# Editing a minibinder against a Eubacteriales helix-turn-helix domain-containing protein

Target, a helix-turn-helix domain-containing protein from Eubacteriales: MDYKLLGKNIKEARKSLKMTQEQLAEQIDVSTVFISQIENGSRKPSLETIYKISIALKIKIDTLINNDTAGENIRDIEKLIELLSRCSPSERDFVTDISREVIIKLMEHKILD

Starting binder: GRRRRRLRLLRRLERSDRFVRLARIAAEVVRELVRIVFRRNGNPNSAQIEEVFDELFDVAIEVIARRLARQ

Here is the predicted structure of the unmutated complex.
């Protein structure tokens, strides 16, 4: 288990709820120092503690443990979505055409798998 | 060669408001797709980056030219 990744994911989920370390610690009945150590990766929490954190933060335990790609995927396409919202139907067809050709070239260079 | 033909095509198309609009859209699409792909797959070396961008630019010009030729 990657405890640095786990701590990063816990910190980001807590901040997204605008919750302080003190509030999280109180909710799962641990010290604030304990939460700080988990978030910076210097402490290895038990699976029971990870589960309590997942409930408190309203996030799946798998998301805390594994690489957090969901938020990055949304941010990646956000600017393309904004571009499409400003495009006419004909321009959206053009975006489709250019995107297809770009992807083909990236596959030819083995950059996209 | 291909570079000289591309430059002549660009100079004729630059006077078109429609070309400018499509070129801006293409630039945004290329920039964002490349950013996403490099972020997920790792950055290629600098020579590979330059070659890829040159080919993407050629592709974008060809797609724009086909659209403008349709009327």
């Amino acid at each position: 288990m990657d405890y640095k990744l786990l701590g990063k994911n816990i910190k980001e989920a807590r901040k997204s709820l605008k919750m302080t370390q003190e509030q999280l610690a109180e909710q799962i009945d641990v010290s604030t120092v304990f939460i700080s150590q988990i978030e910076n990766g210097s402490r290895k929490p038990s699976l029971e503690t990870i589960y309590k954190i997942s409930i408190a933060l309203k996030i799946k335990i798998d998301t805390l443990i594994n690489n957090d790609t969901a938020g990055e995927n949304i941010r990646d396409i956000e600017k393309l979505i904004e571009l499409l919202s400003r495009c006419s139907p004909s321009e959206r067809d053009f975006v489709t055409d250019i995107s297809r050709e770009v992807i083909i070239k990236l596959m030819e260079h083995k950059i996209l798998d | 060669g291909r570079r000289r033909r591309r430059l002549r095509l660009l100079r004729r198309l630059e006077r078109s408001d429609r070309f400018v609009r499509l070129a801006r859209i293409a630039a945004e699409v290329v920039r964002e797709l490349v950013r996403i792909v490099f972020r997920r797959n790792g950055n290629p070396n600098s020579a590979q980056i330059e070659e890829v961008f040159d080919e993407l630019f050629d592709v974008a010009i060809e797609v724009i030219a086909r659209r403008l030729a349709r009327q």

All structures and binding outcomes described here are computed, and none is measured.

## Trial 1: I25→V + V29→T + R35→I + V63→I

In the starting binder, the first parent sequence, I25 touches target E91 and F94, V29 touches V95, I98 and S99, R35 pairs with D76, and V63 meets F94 and I98. After these edits, the binder is predicted to lose affinity. No reliable pose emerges; the lost salt bridge may contribute, but no edit is isolated.

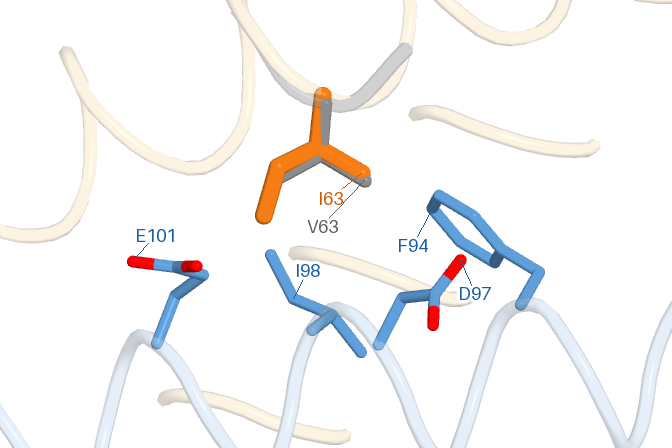
V63→I laid onto the parent's pose near target F94, D97, I98 and E101, with the old side chain gray, the new one orange and target residues blue. In every panel, a dashed line is a polar contact in that particular model; some don't hold up in repeat predictions, and the text doesn't count them.

## Trial 2: R40→F

Binder R40 hydrogen-bonds to target N73. The variant's predicted grip is about as tight as before, and the parent sequence stays. The new ring rests against N73, suggesting that packing can roughly replace this hydrogen bond.

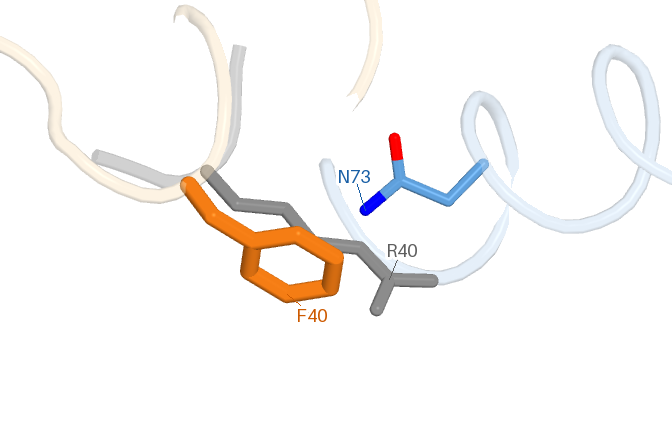
R40→F beside target N73, with the old binder laid onto the new pose.

## Trial 3: I25→F + F38→K + E55→L + R67→W

Binder I25 touches target E91 and F94, F38 meets I111, E55 hydrogen-bonds to H109, and R67 pairs with D97. Predicted affinity falls, and the edits are dropped. The variant cannot be placed with confidence. Crowding at position 25, charge beside target I111 and lost polar bonds are all possible causes.

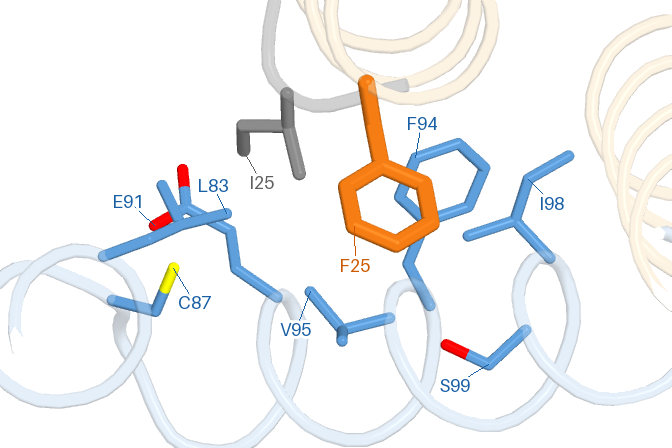
I25→F laid onto the parent's pose near target L83, E91, F94 and V95.

## Trial 4: I25→V + E28→D + E32→Y + V59→R

Binder I25 lies against target E91 and F94, E28 pairs with R86, E32 touches K79 and L80, and V59 meets E101 and K105. The prediction is impaired binding, so the parent sequence stands. The pose is uncertain, though the shorter side chains at 25 and 28 might fall short of their partners.

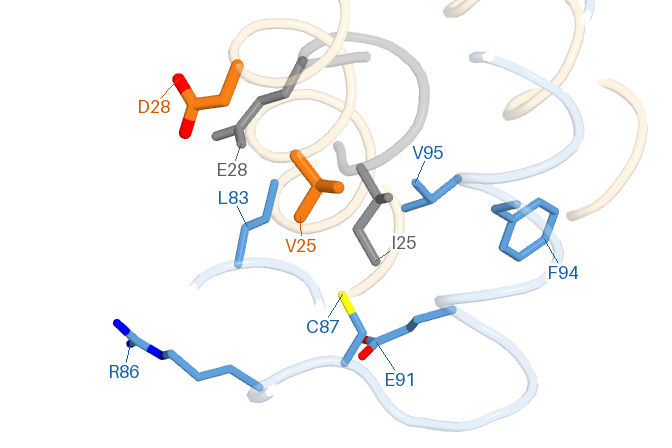
I25→V + E28→D near target L83, R86, E91 and F94.

## Trial 5: E32→L

E32, on binder helix 2, lies against target K79 and L80. Relative to the parent sequence, E32→L is predicted to bind far better, and it is carried forward.

L32 keeps both contacts and adds target D76. Binder R39 gains contacts with target T69 and N73, while binder E28 loses its salt bridge to R86. Leucine probably suits the nonpolar surface formed by L80 and the hydrocarbon stem of K79, and it avoids holding a negative charge near D76.

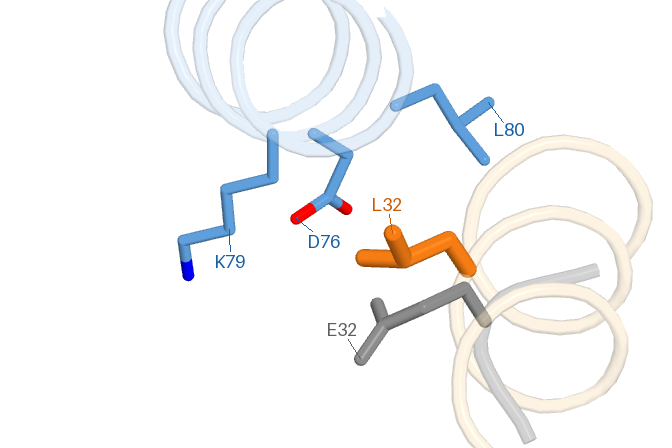
E32→L beside target D76, K79 and L80.

## Trial 6: N41→K

N41, at the end of binder helix 2, touches target I111. After the edit, the binder is expected to show a large loss in affinity, and the parent sequence is kept. With no dependable pose, the contacts do not explain why lysine fares poorly in this background.

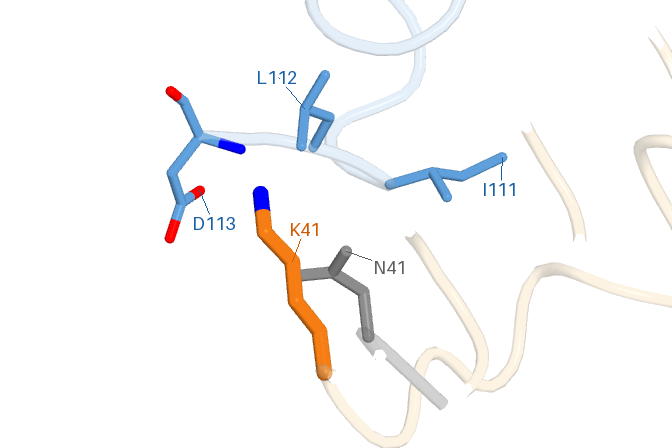
N41→K laid onto the parent's pose near target I111, L112 and D113.

## Trial 7: V30→F

Binder V30 only grazes target I98 and V102. The variant's modelled grip is much looser, and the edit is dropped. No clear pose results. The ring may be too large for the space, disturbing either the interface or the packing of the binder's own helices.

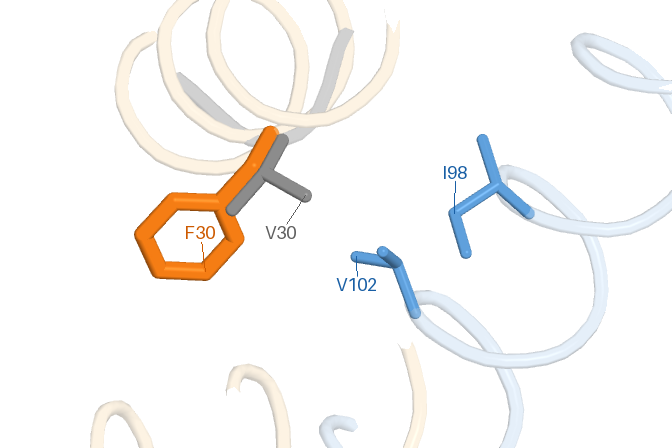
V30→F beside target I98 and V102.

## Trial 8: R21→Y + L22→Y + I64→E + R67→Y

Binder L22, I64 and R67 all contact target F94, while R21 and R67 form salt bridges with target E91 and D97, respectively. Predicted affinity falls sharply, and the set is discarded. The pose is unresolved, but removing both salt bridges and putting a carboxylate beside F94 could each be costly.

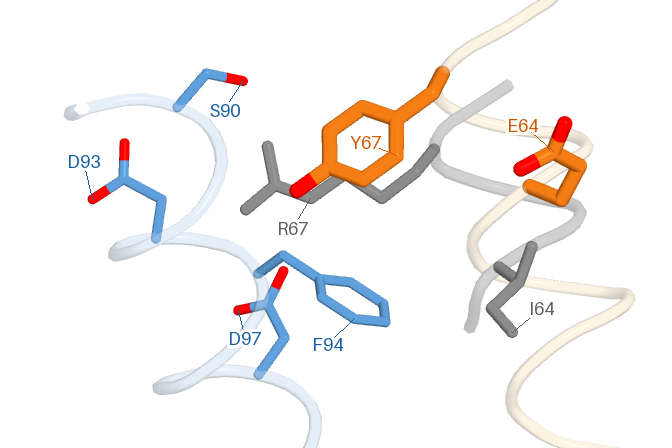
R67→Y + I64→E laid onto the parent's pose near target S90, D93, F94 and D97.

## Trial 9: L32→F

Binder L32 sits against target D76, K79 and L80. The computed effect is impaired binding, so leucine stays. F32 keeps D76 and L80 but trades K79 for I77, and binder E55 loses its salt bridge with target K105. Leucine's shape may fit this patch better than a rigid ring does.

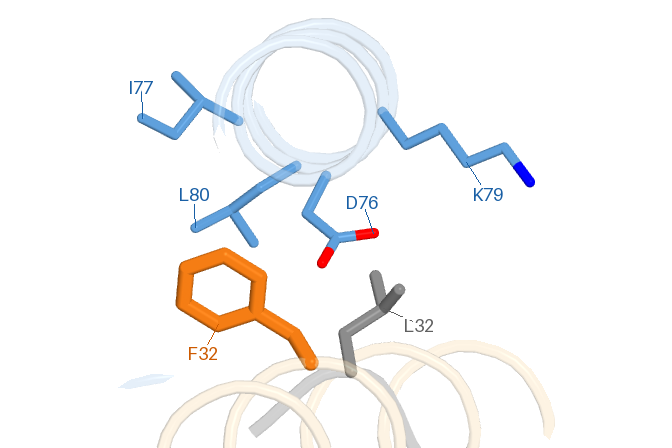
L32→F beside target D76, I77, K79 and L80.

## Trial 10: V30→F + I64→L

Binder V30 lightly contacts target I98 and V102, and I64 meets target F94. The variant is predicted to bind far worse than the parent sequence and is dropped. It has no reliable pose. V30→F alone gives a large loss in trial 7, so this result says little about I64→L.

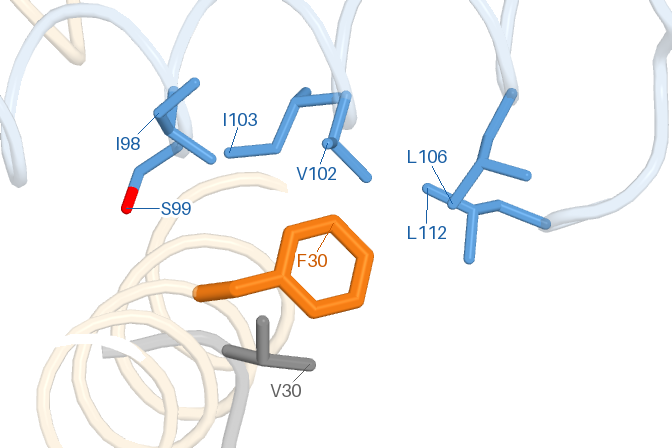
V30→F near target I98, S99, V102 and L106.

## Trial 11: R21→K + A26→L + I36→L + E55→N

Binder R21 pairs with target E91, A26 touches F94 and I98, I36 meets N73 and D76, and E55 bonds with K105 and H109. After these edits, the binder shows a large predicted loss in affinity, and none is kept. Its placement is uncertain. Leucine may overfill the alanine's space, and asparagine cannot keep the salt bridge to K105, but the effects are inseparable.

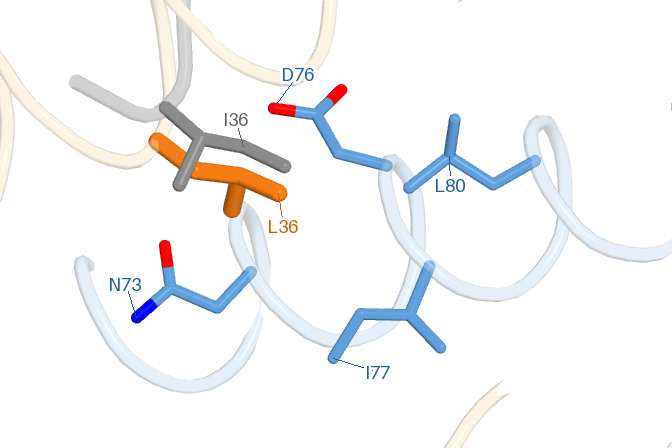
I36→L beside target N73, D76, I77 and L80.

## Trial 12: R40→Y + V52→I

Binder R40 now only brushes target N73, and V52, on helix 3, touches target H109. The variant's predicted grip is tighter, and it becomes the parent sequence.

Y40 and I52 make much the same contacts as their predecessors. Elsewhere, binder R39 settles against target N73, and binder R67 gains a salt bridge with D93. The benefit may therefore be indirect, and neither edit can be credited alone.

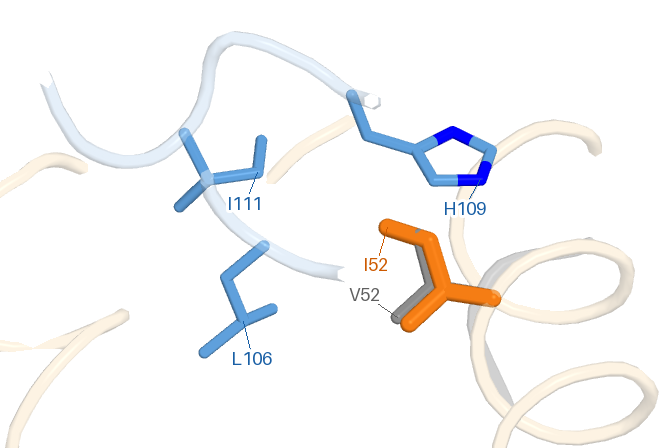
V52→I beside target L106, H109 and I111.

## Trial 13: I25→L + F38→N

Binder I25 nestles among target L83, E91 and F94, while F38 covers target I111. Computed affinity falls steeply, and both edits are dropped. No trustworthy pose is found. Asparagine likely gives up nonpolar contact with I111, and leucine's different branching may also fit poorly.

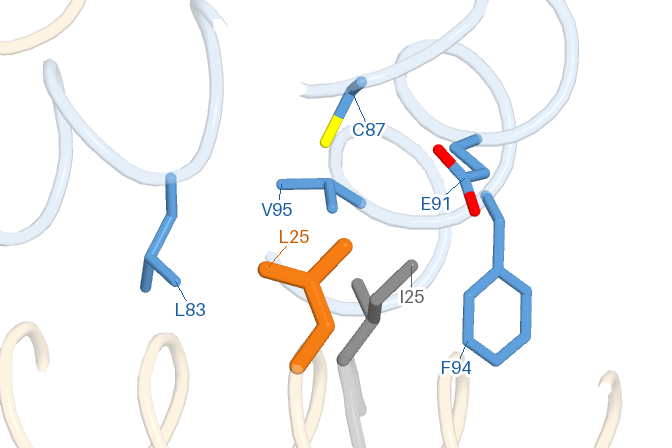
I25→L near target L83, C87, E91 and F94.

## Trial 14: L33→K

Binder L33 lies against target S99 and V102, in the middle of the interface. The prediction is severely impaired binding, so leucine is retained. The pose is undetermined, but burying a charge without an acidic partner is a plausible cause.

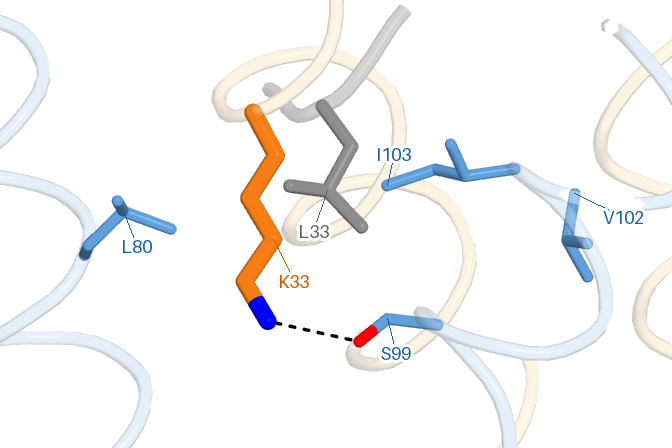
L33→K near target L80, S99, V102 and I103.

## Trial 15: V29→T + V30→I + R31→E + N41→K

Binder V29 touches target V95 and I98, V30 grazes I98 and V102, R31 sits near the like-charged K79, and N41 brushes I111 and L112. Relative to the parent sequence, the variant is predicted to bind better, and all four edits are carried forward.

T29 keeps target I98 but loses V95, I30 contacts I98 more fully, and K41 lies against I111 and L112. E31 has no steady partner, and binder E28 regains its salt bridge with target R86. Relief of repulsion from K79 and modest growth at position 30 may help. V29→T and N41→K also occur in losing variants, the latter on its own, so lysine's effect at 41 appears to depend on the surrounding sequence.

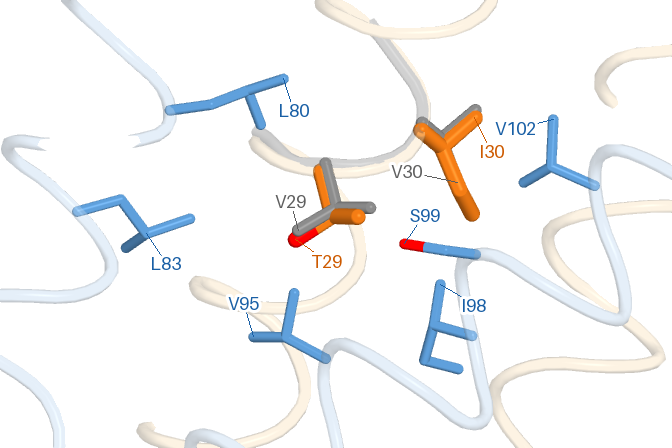
V29→T + V30→I near target V95, I98, S99 and V102.

## Trial 16: L33→I + R35→I

Binder L33 touches target S99 and V102, and R35 pairs with target D76 while lying near K79. After these edits, the binder is predicted to lose affinity, and the parent sequence stands.

I33 keeps the same partners, but I35 gives up D76 and touches target L47, while binder R39 loses its contacts with N73. R35→I also appears in the losing set of trial 1, which suggests, without isolating it, that the salt bridge is useful.

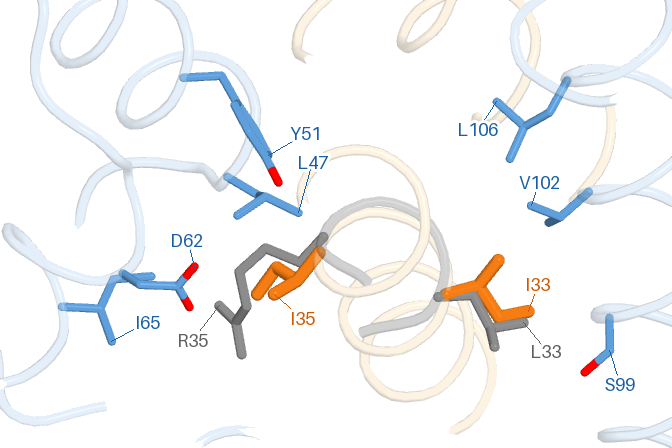
R35→I + L33→I near target L47, S99 and V102, with the old binder laid onto the new pose.

## Trial 17: I64→E

I64, on binder helix 3, rests against target F94. The variant's expected grip is far looser, and the edit is dropped. No pose is well defined, but a carboxylate probably makes a poor replacement for nonpolar contact with the ring. This edit could also account for much of the loss in trial 8.

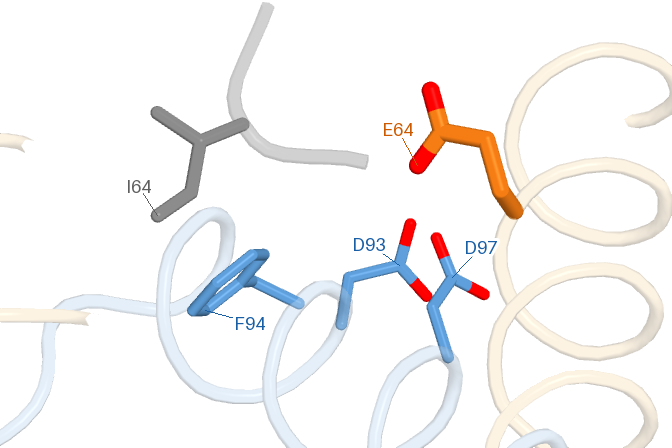
I64→E laid onto the parent's pose near target D93, F94 and D97.

## The final design and what the predictions favor

The best design comes from trial 15 and is predicted to bind far better than the start, with a confidently modelled interface. It carries V29→T + V30→I + R31→E + E32→L + R40→Y + N41→K + V52→I.

Final binder: GRRRRRLRLLRRLERSDRFVRLARIAAETIELLVRIVFRYKGNPNSAQIEEIFDELFDVAIEVIARRLARQ

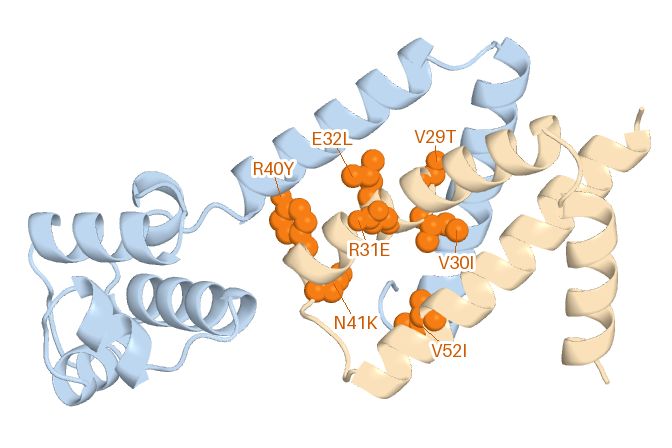
The final complex, with the target pale blue, the binder pale orange and side chains that differ from the start as orange spheres.

The predictions favor a largely nonpolar face on binder helices 2 and 3. The clearest preferences are leucine at 32, against target D76, K79 and L80, and nonpolar side chains at 33, against S99 and V102, and at 64, against F94. Binder L22, I25, A26 and V63 also surround target F94, while V37, F38 and I52 cover the stretch from target L106 to L112, although none is tested alone.

Around this face, the favored design matches charges: binder R21 with target E91, E28 with R86, R35 and R39 with D76, E55 with K105, and R67 with D93 and D97. Binder position 40 accepts arginine or an aromatic ring, and lysine at 41 is tolerated only alongside other edits.

The predictions disfavor glutamate at binder positions 32 and 64, lysine at 33, and phenylalanine at 30 or in place of L32. Filling this interface appears to call for moderately sized aliphatic side chains, with charge kept at the rim.